The target is a bacterial protein containing the N-terminal domain of the type II secretion system protein GspE.

Target sequence: MEQEFNPQFQKIGDILVHEGKISDSQLNSALAEQKVRKEKLGTVLLDQGLITEEDLVKVYSMQLGYELASDEALFSADPEVVQTIPEDFARQNMVLALRKSDTTIVIAMEDPEDLVAIDSLKRLTSLNPEVLVASPSGLNRALDQIYGKIRQAGESRRSSRKYQNYFWR

Starting binder sequence: MTEEEREELLRAFEEALEEGDEEAAEEIINSYEYEFSNQGPEETRLGRRLRRELRRFRRRRRR

Computed backbone of the complex, before any changes:
Amino acid sequence: MEQEFNPQFQKIGDILVHEGKISDSQLNSALAEQKVRKEKLGTVLLDQGLITEEDLVKVYSMQLGYELASDEALFSADPEVVQTIPEDFARQNMVLALRKSDTTIVIAMEDPEDLVAIDSLKRLTSLNPEVLVASPSGLNRALDQIYGKIRQAGESRRSSRKYQNYFWR
Amino acid sequence: MTEEEREELLRAFEEALEEGDEEAAEEIINSYEYEFSNQGPEETRLGRRLRRELRRFRRRRRR
Repeated sequence: MEQEFNPQFQKIGDILVHEGKISDSQLNSALAEQKVRKEKLGTVLLDQGLITEEDLVKVYSMQLGYELASDEALFSADPEVVQTIPEDFARQNMVLALRKSDTTIVIAMEDPEDLVAIDSLKRLTSLNPEVLVASPSGLNRALDQIYGKIRQAGESRRSSRKYQNYFWR
Repeated sequence: MTEEEREELLRAFEEALEEGDEEAAEEIINSYEYEFSNQGPEETRLGRRLRRELRRFRRRRRR
């Protein structure tokens, strides 16, 4: 009776039910539909409007044991920390640096188990990466917005920039 | 999925990449994701691994 629910041993659909995002009946119906449509379960559930992409990413974060970087956290990333990672690297590996300390750098990643990217980040920054998982769409939007502002600030700097970077407020 | 199914999938995926057939490799991933869509953690990790490997292969070939 007191069997603890440990997401790290559960199927994605079962975690969604446990989190109250869908019912057992909705899960079973979606599983039947995805076989007919030849679609992924997550895609079927998204198309039905039953879950959001962030819901799905959170469930994967629980299953794999990583903390979720919300869209809010992504858009609040410190631009000076973001700049420690080249834009091309960030886009190709789907990563975004959020903040750092003297020894660590917090990185949002689409795939937090991408050990090659993590090793590269360690070499690029000389810091120990601490990894959070983020949705692909959230990452893409944040990358576009934040690196876009960095490029605009760089262009303004060529004409005469002397003050704090107010764009990041 | 069984260990035998897993090894067969990996072999087919690796063979597709060795032949440079990126479309076949992607189709193997898509078929896997349809067949095992209600994923436990091992299935989730495998799918993400295959997607990551295909992305890196495409980047190295500049395609």

All structures and binding effects described here were computed rather than measured, and they may be mistaken.

The first step, Glu33Ala/Arg55Lys, came out level with the starting design in the prediction. In the binder's second helix, Glu33 had rested against target Lys40, which alanine hardly reached. In the third helix, Lys55 formed a hydrogen bond to the backbone of target Gln92, a residue the arginine had only grazed, while binder Arg52 lost its salt bridge to target Asp114. Gains and losses may have cancelled, and the starting design remained the running best.

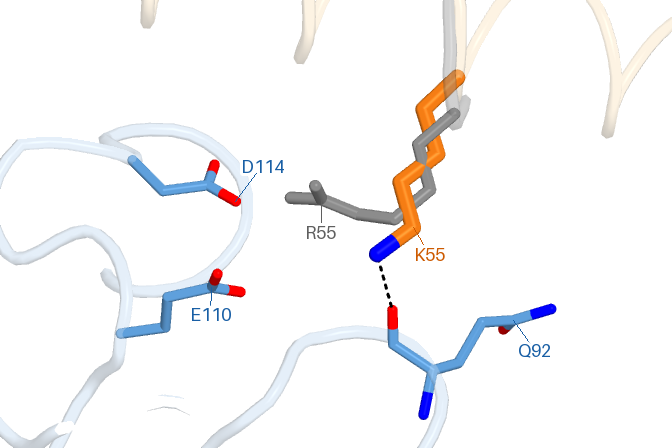
Arg55Lys is shown with target Gln92, Glu110 and Asp114, with the old side chain in gray, the new one in orange and target residues in blue. Here and below, any dashes link polar atoms that lie close in one sampled model; some don't hold up in repeat predictions, and the text doesn't count them.

Asn30Asp/Arg48Leu was expected to enhance affinity and became the running best. Position 30, in the second helix, made no lasting target contact in either form. In the third helix, Arg48 had hydrogen-bonded to the backbone of target Glu110, whereas leucine lay against Glu110 and Asp111. Even acidic residues have carbon segments that a nonpolar side chain can cover. Elsewhere, binder Glu33 gained a salt bridge to target Lys40, and binder Arg55 reached target Met94 and took up a hydrogen bond to the Gln92 backbone as binder Arg59 lost one. Better packing was a plausible cause, although neither replacement was tested alone.

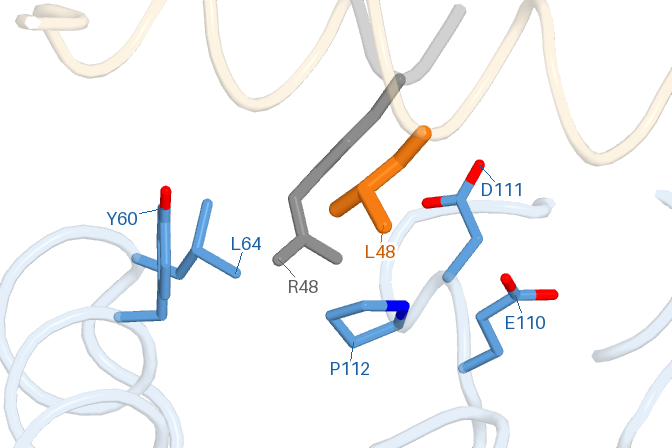
Arg48Leu is shown with target Tyr60, Leu64, Glu110, Asp111 and Pro112.

With Glu33Tyr/Ser37Asp, the design fell behind in the prediction, and both replacements were dropped. Tyrosine still touched target Lys40 but had no charge to pair with it. Ser37, in the loop between the second and third helices, had hydrogen-bonded to target Gln34 and nestled against Lys40 and Leu41. Aspartate only brushed target Leu31, Gln34 and Lys35. Either the lost charge pair or the looser loop contact could have been responsible.

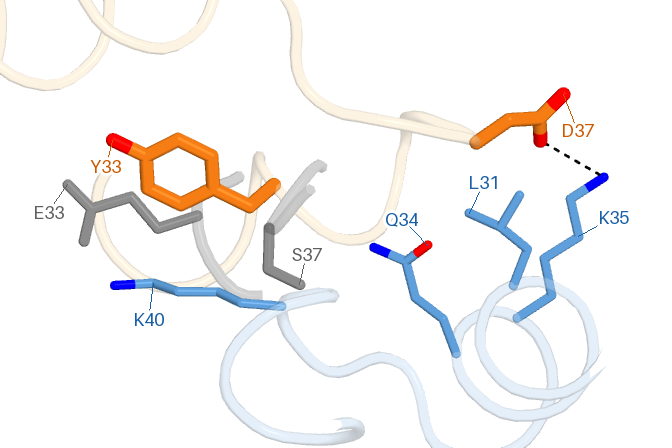
Ser37Asp and Glu33Tyr are shown with target Leu31, Gln34, Lys35 and Lys40, with the old binder overlaid on the new pose.

Asn38Tyr was expected to reduce affinity and was not kept. From the same loop, asparagine had fitted against target Lys11, Leu31 and Leu41 while hydrogen-bonding to the Gly13 backbone. Tyrosine retained those side-chain contacts and extended to target Leu27, but the hydrogen bond disappeared and binder Ser37 came away from target Leu41. The ring may have been too bulky to let the loop settle.

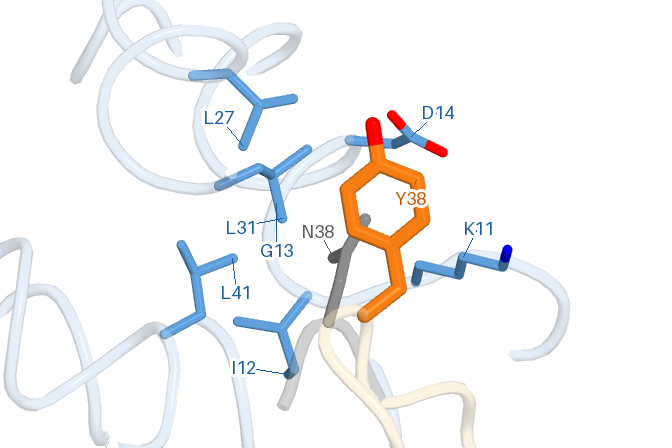
Asn38Tyr is shown with target Lys11, Gly13, Leu27, Leu31 and Leu41.

The prediction placed Glu35Tyr/Asn38Thr far behind the running best, which stayed unchanged. Glu35, in the second helix, had only skimmed target Lys35, while Asn38 had sat closely against the target. The new complex could not be modelled reliably, so its contacts offered no explanation. Threonine branches next to the backbone and might have fitted the loop poorly, but the new tyrosine could also have been responsible.

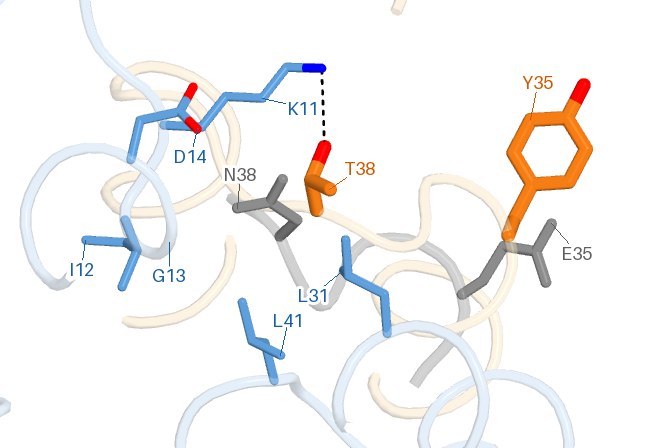
Asn38Thr and Glu35Tyr are shown with target Lys11, Gly13, Leu31 and Leu41.

Glu33Asp/Leu48Phe came out behind in the prediction and was set aside. Aspartate preserved the negative charge and still touched target Lys40, but the shorter side chain made no salt bridge. Phenylalanine leaned on target Leu64 instead of Glu110 and Asp111. Binder Pro41 also lost contact with target Phe9, and binder Arg52 lost its salt bridge to target Asp114. Both replacements conserved general chemistry, which suggested that length and shape mattered too.

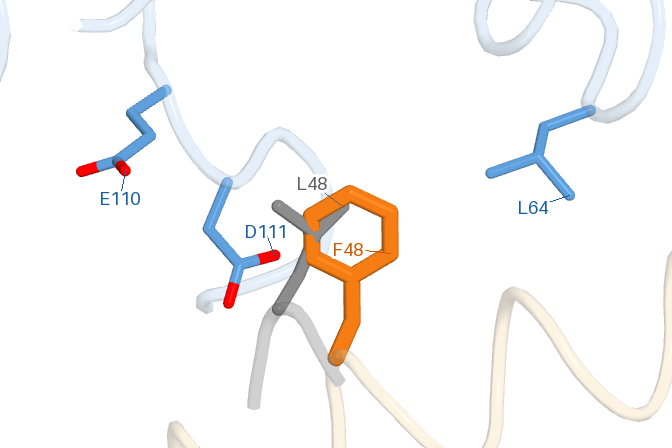
Leu48Phe is shown with target Leu64, Glu110 and Asp111.

Lower affinity was expected from Tyr34Gln/Arg49Asn, so the running best stood. In the second helix, Tyr34 had lain against target Lys38, and glutamine reached both Lys38 and Glu39. Position 49, in the third helix, hardly met target Asp111 before or after. Binder Gln39 gained a hydrogen bond to target Tyr60, while binder Leu48 slipped off target Asp111. These mixed changes did not clearly explain the result.

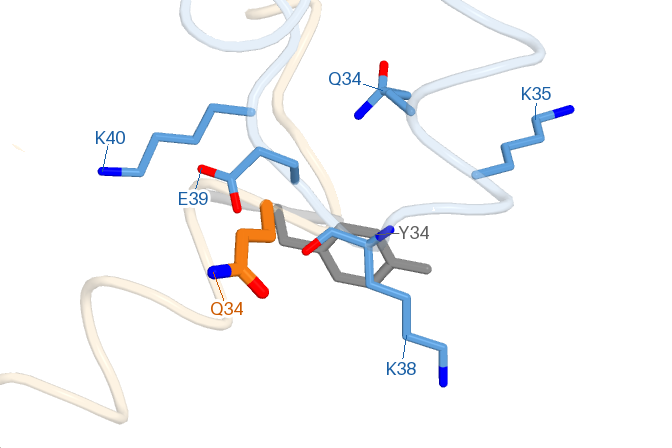
Tyr34Gln is shown with target Gln34, Lys35, Lys38, Glu39 and Lys40.

Leu48Tyr/Arg52Leu was expected to reduce affinity greatly and was discarded. Tyrosine left target Glu110 and Asp111 for Leu64 and Glu113, much as phenylalanine had shifted. One helical turn along, Arg52 had formed salt bridges with target Asp111 and Asp114, whereas leucine merely touched Asp114. Binder Arg55 picked up a salt bridge to Asp114 but gave up its hydrogen bond to target Gln92, and binder Glu33 lost its charge pairing with target Lys40. Removing a positive charge from this acidic patch probably compounded an awkward fit of the ring.

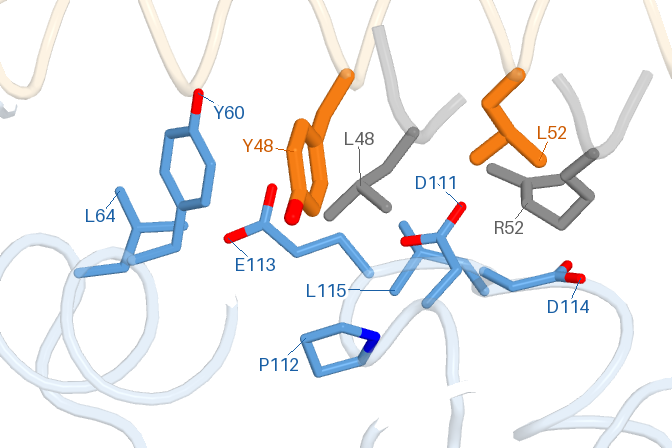
Leu48Tyr and Arg52Leu are shown with target Leu64, Asp111, Glu113 and Asp114.

Glu33Ala/Arg45Ala trailed the running best in the prediction and was not adopted. Ala33 stayed against target Lys40 without a salt bridge. Arg45, early in the third helix, had lain along target Leu64 and Glu113, hydrogen-bonding to the backbone of the former and pairing with the charge of the latter. Alanine scarcely reached Leu64, and binder Pro41 and Leu48 lost contacts as well. Arginine's combination of a long carbon chain and a charged tip seemed suited to this spot, though the simultaneous loss of Glu33 prevented a firm conclusion.

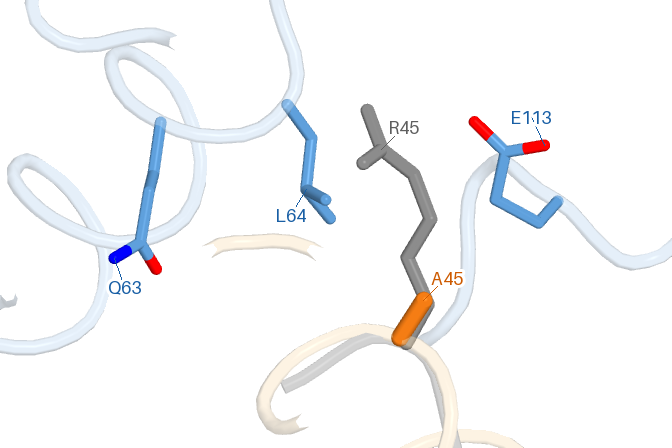
Arg45Ala is shown with target Gln63, Leu64 and Glu113.

Asn38Gly left the expected affinity essentially unchanged and was not carried forward. Glycine gave up the hydrogen bond to target Gly13 and made only glancing contact with Lys11, Leu41 and their surroundings. Binder Ser37 and Pro41 also lost some packing. The asparagine's hydrogen bond therefore appeared dispensable, and the earlier results with tyrosine and threonine were more plausibly related to bulk or shape.

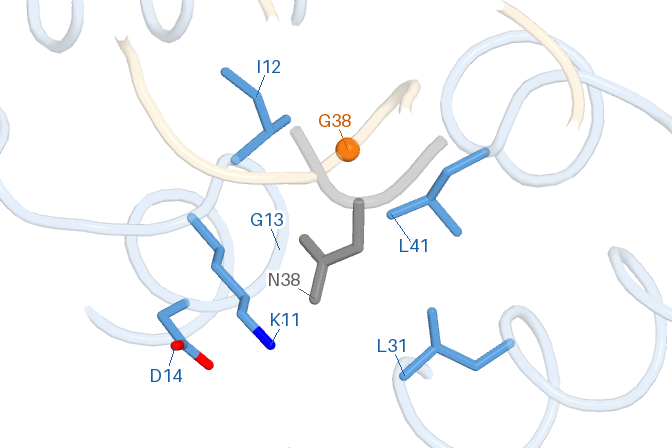
Asn38Gly is shown with target Lys11, Ile12, Gly13, Leu31 and Leu41.

Tyr34Ile came out ahead in the prediction and became the running best. Where tyrosine had touched target Lys38, isoleucine lay against both Lys38 and Glu39, and binder Gln39 gained a hydrogen bond to target Tyr60. The single replacement could take the credit, but the glutamine variant had made these same contacts without benefit. A compact nonpolar side chain may have covered the carbon portions of these charged residues better, or the accompanying Arg49Asn may have masked a gain from glutamine.

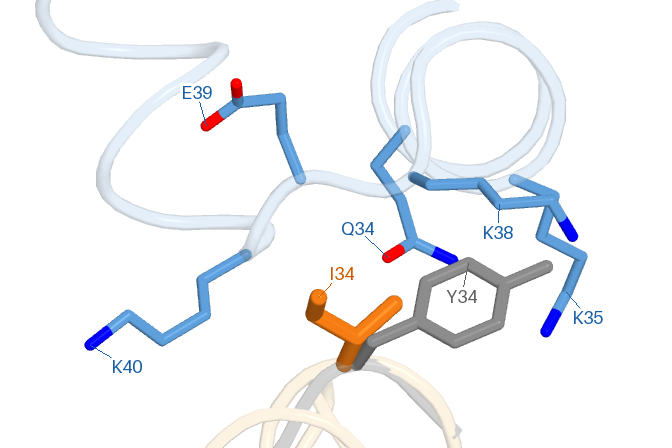
Tyr34Ile is shown with target Gln34, Lys35, Lys38, Glu39 and Lys40.

A large drop in affinity was expected for Glu33Leu/Pro41His, and neither replacement was retained. Leucine touched target Lys40 but could not form the salt bridge. Pro41, at the start of the third helix, had sat against target Phe9 and Gln63, while histidine met Gln63 and Leu64 instead. Binder Arg45 also lost its packing against target Glu113. Proline restricts the backbone and often suits the beginning of a helix, so its removal may have disturbed the helix's placement, on top of the lost charge pair.

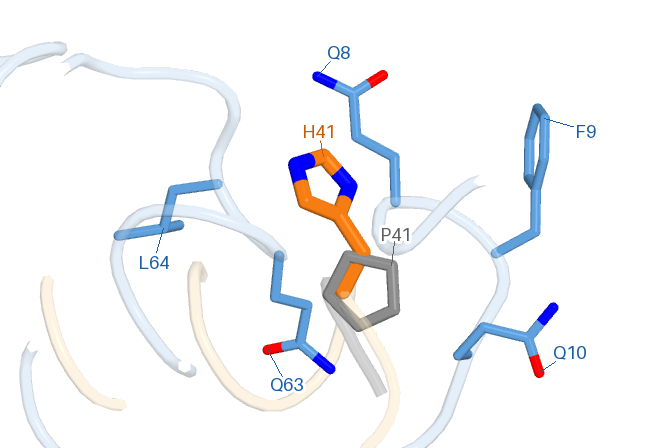
Pro41His is shown with target Phe9, Gln63 and Leu64.

Gly40Thr/Arg59Ala moved ahead in the prediction and took over as the running best. In the loop, Gly40 had only grazed target Gln10, Lys11 and Gln63, whereas threonine rested against Lys11. Late in the third helix, Ala59 kept the arginine's contact with target Gln92 but lost its salt bridge to Asp88. Hydrogen bonds from binder Ser37 to target Gln34 and from binder Gln39 to target Tyr60 also disappeared. The added packing or a less flexible loop may have outweighed these losses, but the two replacements were not separated.

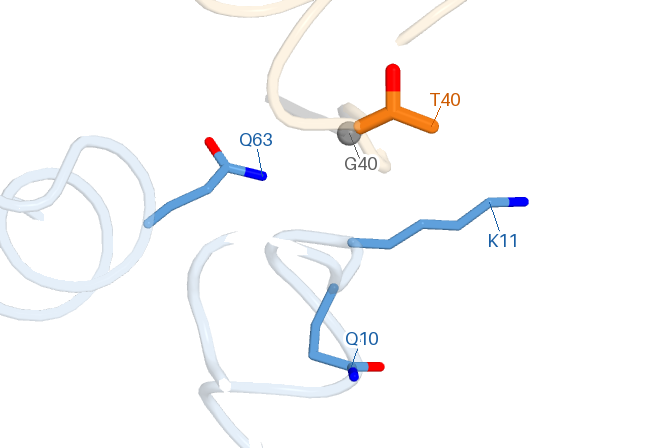
Gly40Thr is shown with target Gln10, Lys11 and Gln63.

Ile34Tyr/Thr40Arg was expected to reduce affinity, leaving the running best in place. Tyrosine kept isoleucine's backbone hydrogen bond to target Gln34 and its contacts with Lys38 and Glu39, and added Lys40. Arginine, like threonine, touched target Lys11, but brought a positive charge close to it. The hydrogen bonds lost in the previous step returned, and binder Arg51 was no longer close to the like charge of target Lys40. Repulsion at Lys11 and reversal of the favorable Tyr34Ile replacement probably outweighed those gains.

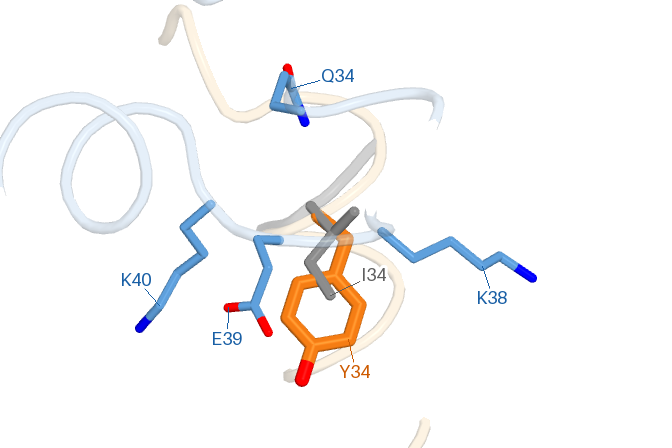
Ile34Tyr is shown with target Gln34, Lys38, Glu39 and Lys40.

Glu42Asp/Arg63Gln came out about even in the prediction and was not taken up. Neither acidic residue at position 42, in the third helix, made a persistent target contact. At the binder's C-terminus, Arg63 had hydrogen-bonded to target Gln92, and glutamine lost that bond. A bond from a mobile, exposed chain end probably contributed little.

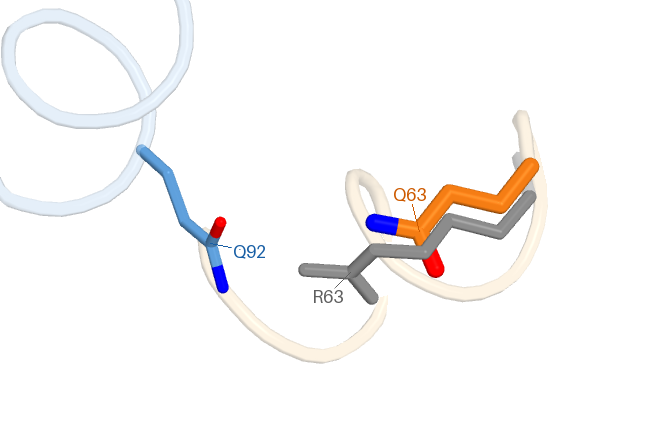
Arg63Gln is shown with target Gln92.

No appreciable change in affinity was expected from Glu19Arg/Arg63Gln, so the running best held. Position 19, in the first helix, stayed clear of the target with either charge. Gln63 only brushed target Gln92 in place of the arginine's hydrogen bond, again suggesting that this terminal contact was optional.

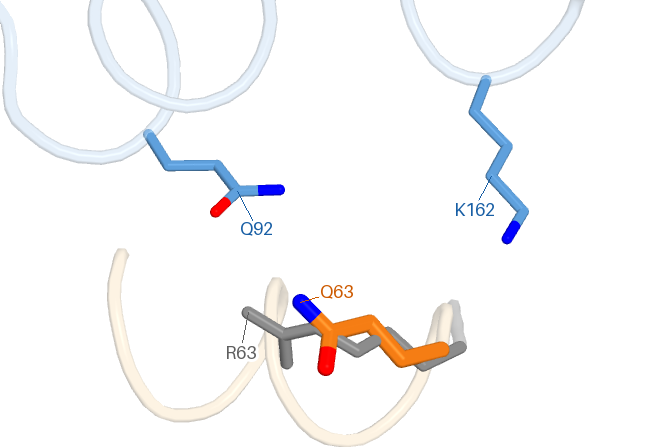
Arg63Gln is shown with target Gln92 and Lys162.

The best design overall carried Asn30Asp, Tyr34Ile, Gly40Thr, Arg48Leu and Arg59Ala. It came out far ahead of the starting design in the prediction, with a confidently modelled interface.

Final binder sequence: MTEEEREELLRAFEEALEEGDEEAAEEIIDSYEIEFSNQTPEETRLGLRLRRELRRFRARRRR

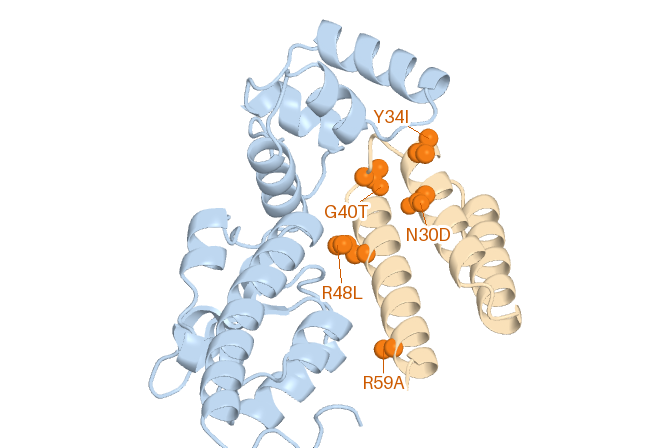
The final complex is shown with the target in pale blue, the binder in pale orange and the side chains that differ from the start as orange spheres.

Along the binder's second helix and loop, the predictions favored compact side chains and a well-placed negative charge. Isoleucine at position 34, against target Lys38 and Glu39, had the clearest support. Glutamate at 33 paired with target Lys40, and every variant that removed this salt bridge fell behind, though always with a second replacement. The preferred loop held serine at 37, asparagine or glycine at 38, and threonine at 40 beside target Lys11. Binder Gln39, which was never varied, used its backbone to hydrogen-bond with target Ile12 and Gln63.

In the third helix, the predictions favored proline at 41 against target Phe9 and leucine at 48 against target Glu110 and Asp111, flanked by arginines facing the acidic surface. Binder Arg45 paired with target Glu113, Arg52 with Asp111, Arg55 with Glu110 and Arg56 with Asp114, although Arg56 went untested. So did binder Thr44, which lay against target Tyr60 and Leu64. Alanine sufficed at 59, and the terminal arginine appeared optional.

The features to avoid, judging mostly from paired replacements, were aromatic rings at binder positions 38 and 48, a positive charge at 40, and the loss of Pro41 or of the salt bridges from Glu33, Arg45 and Arg52.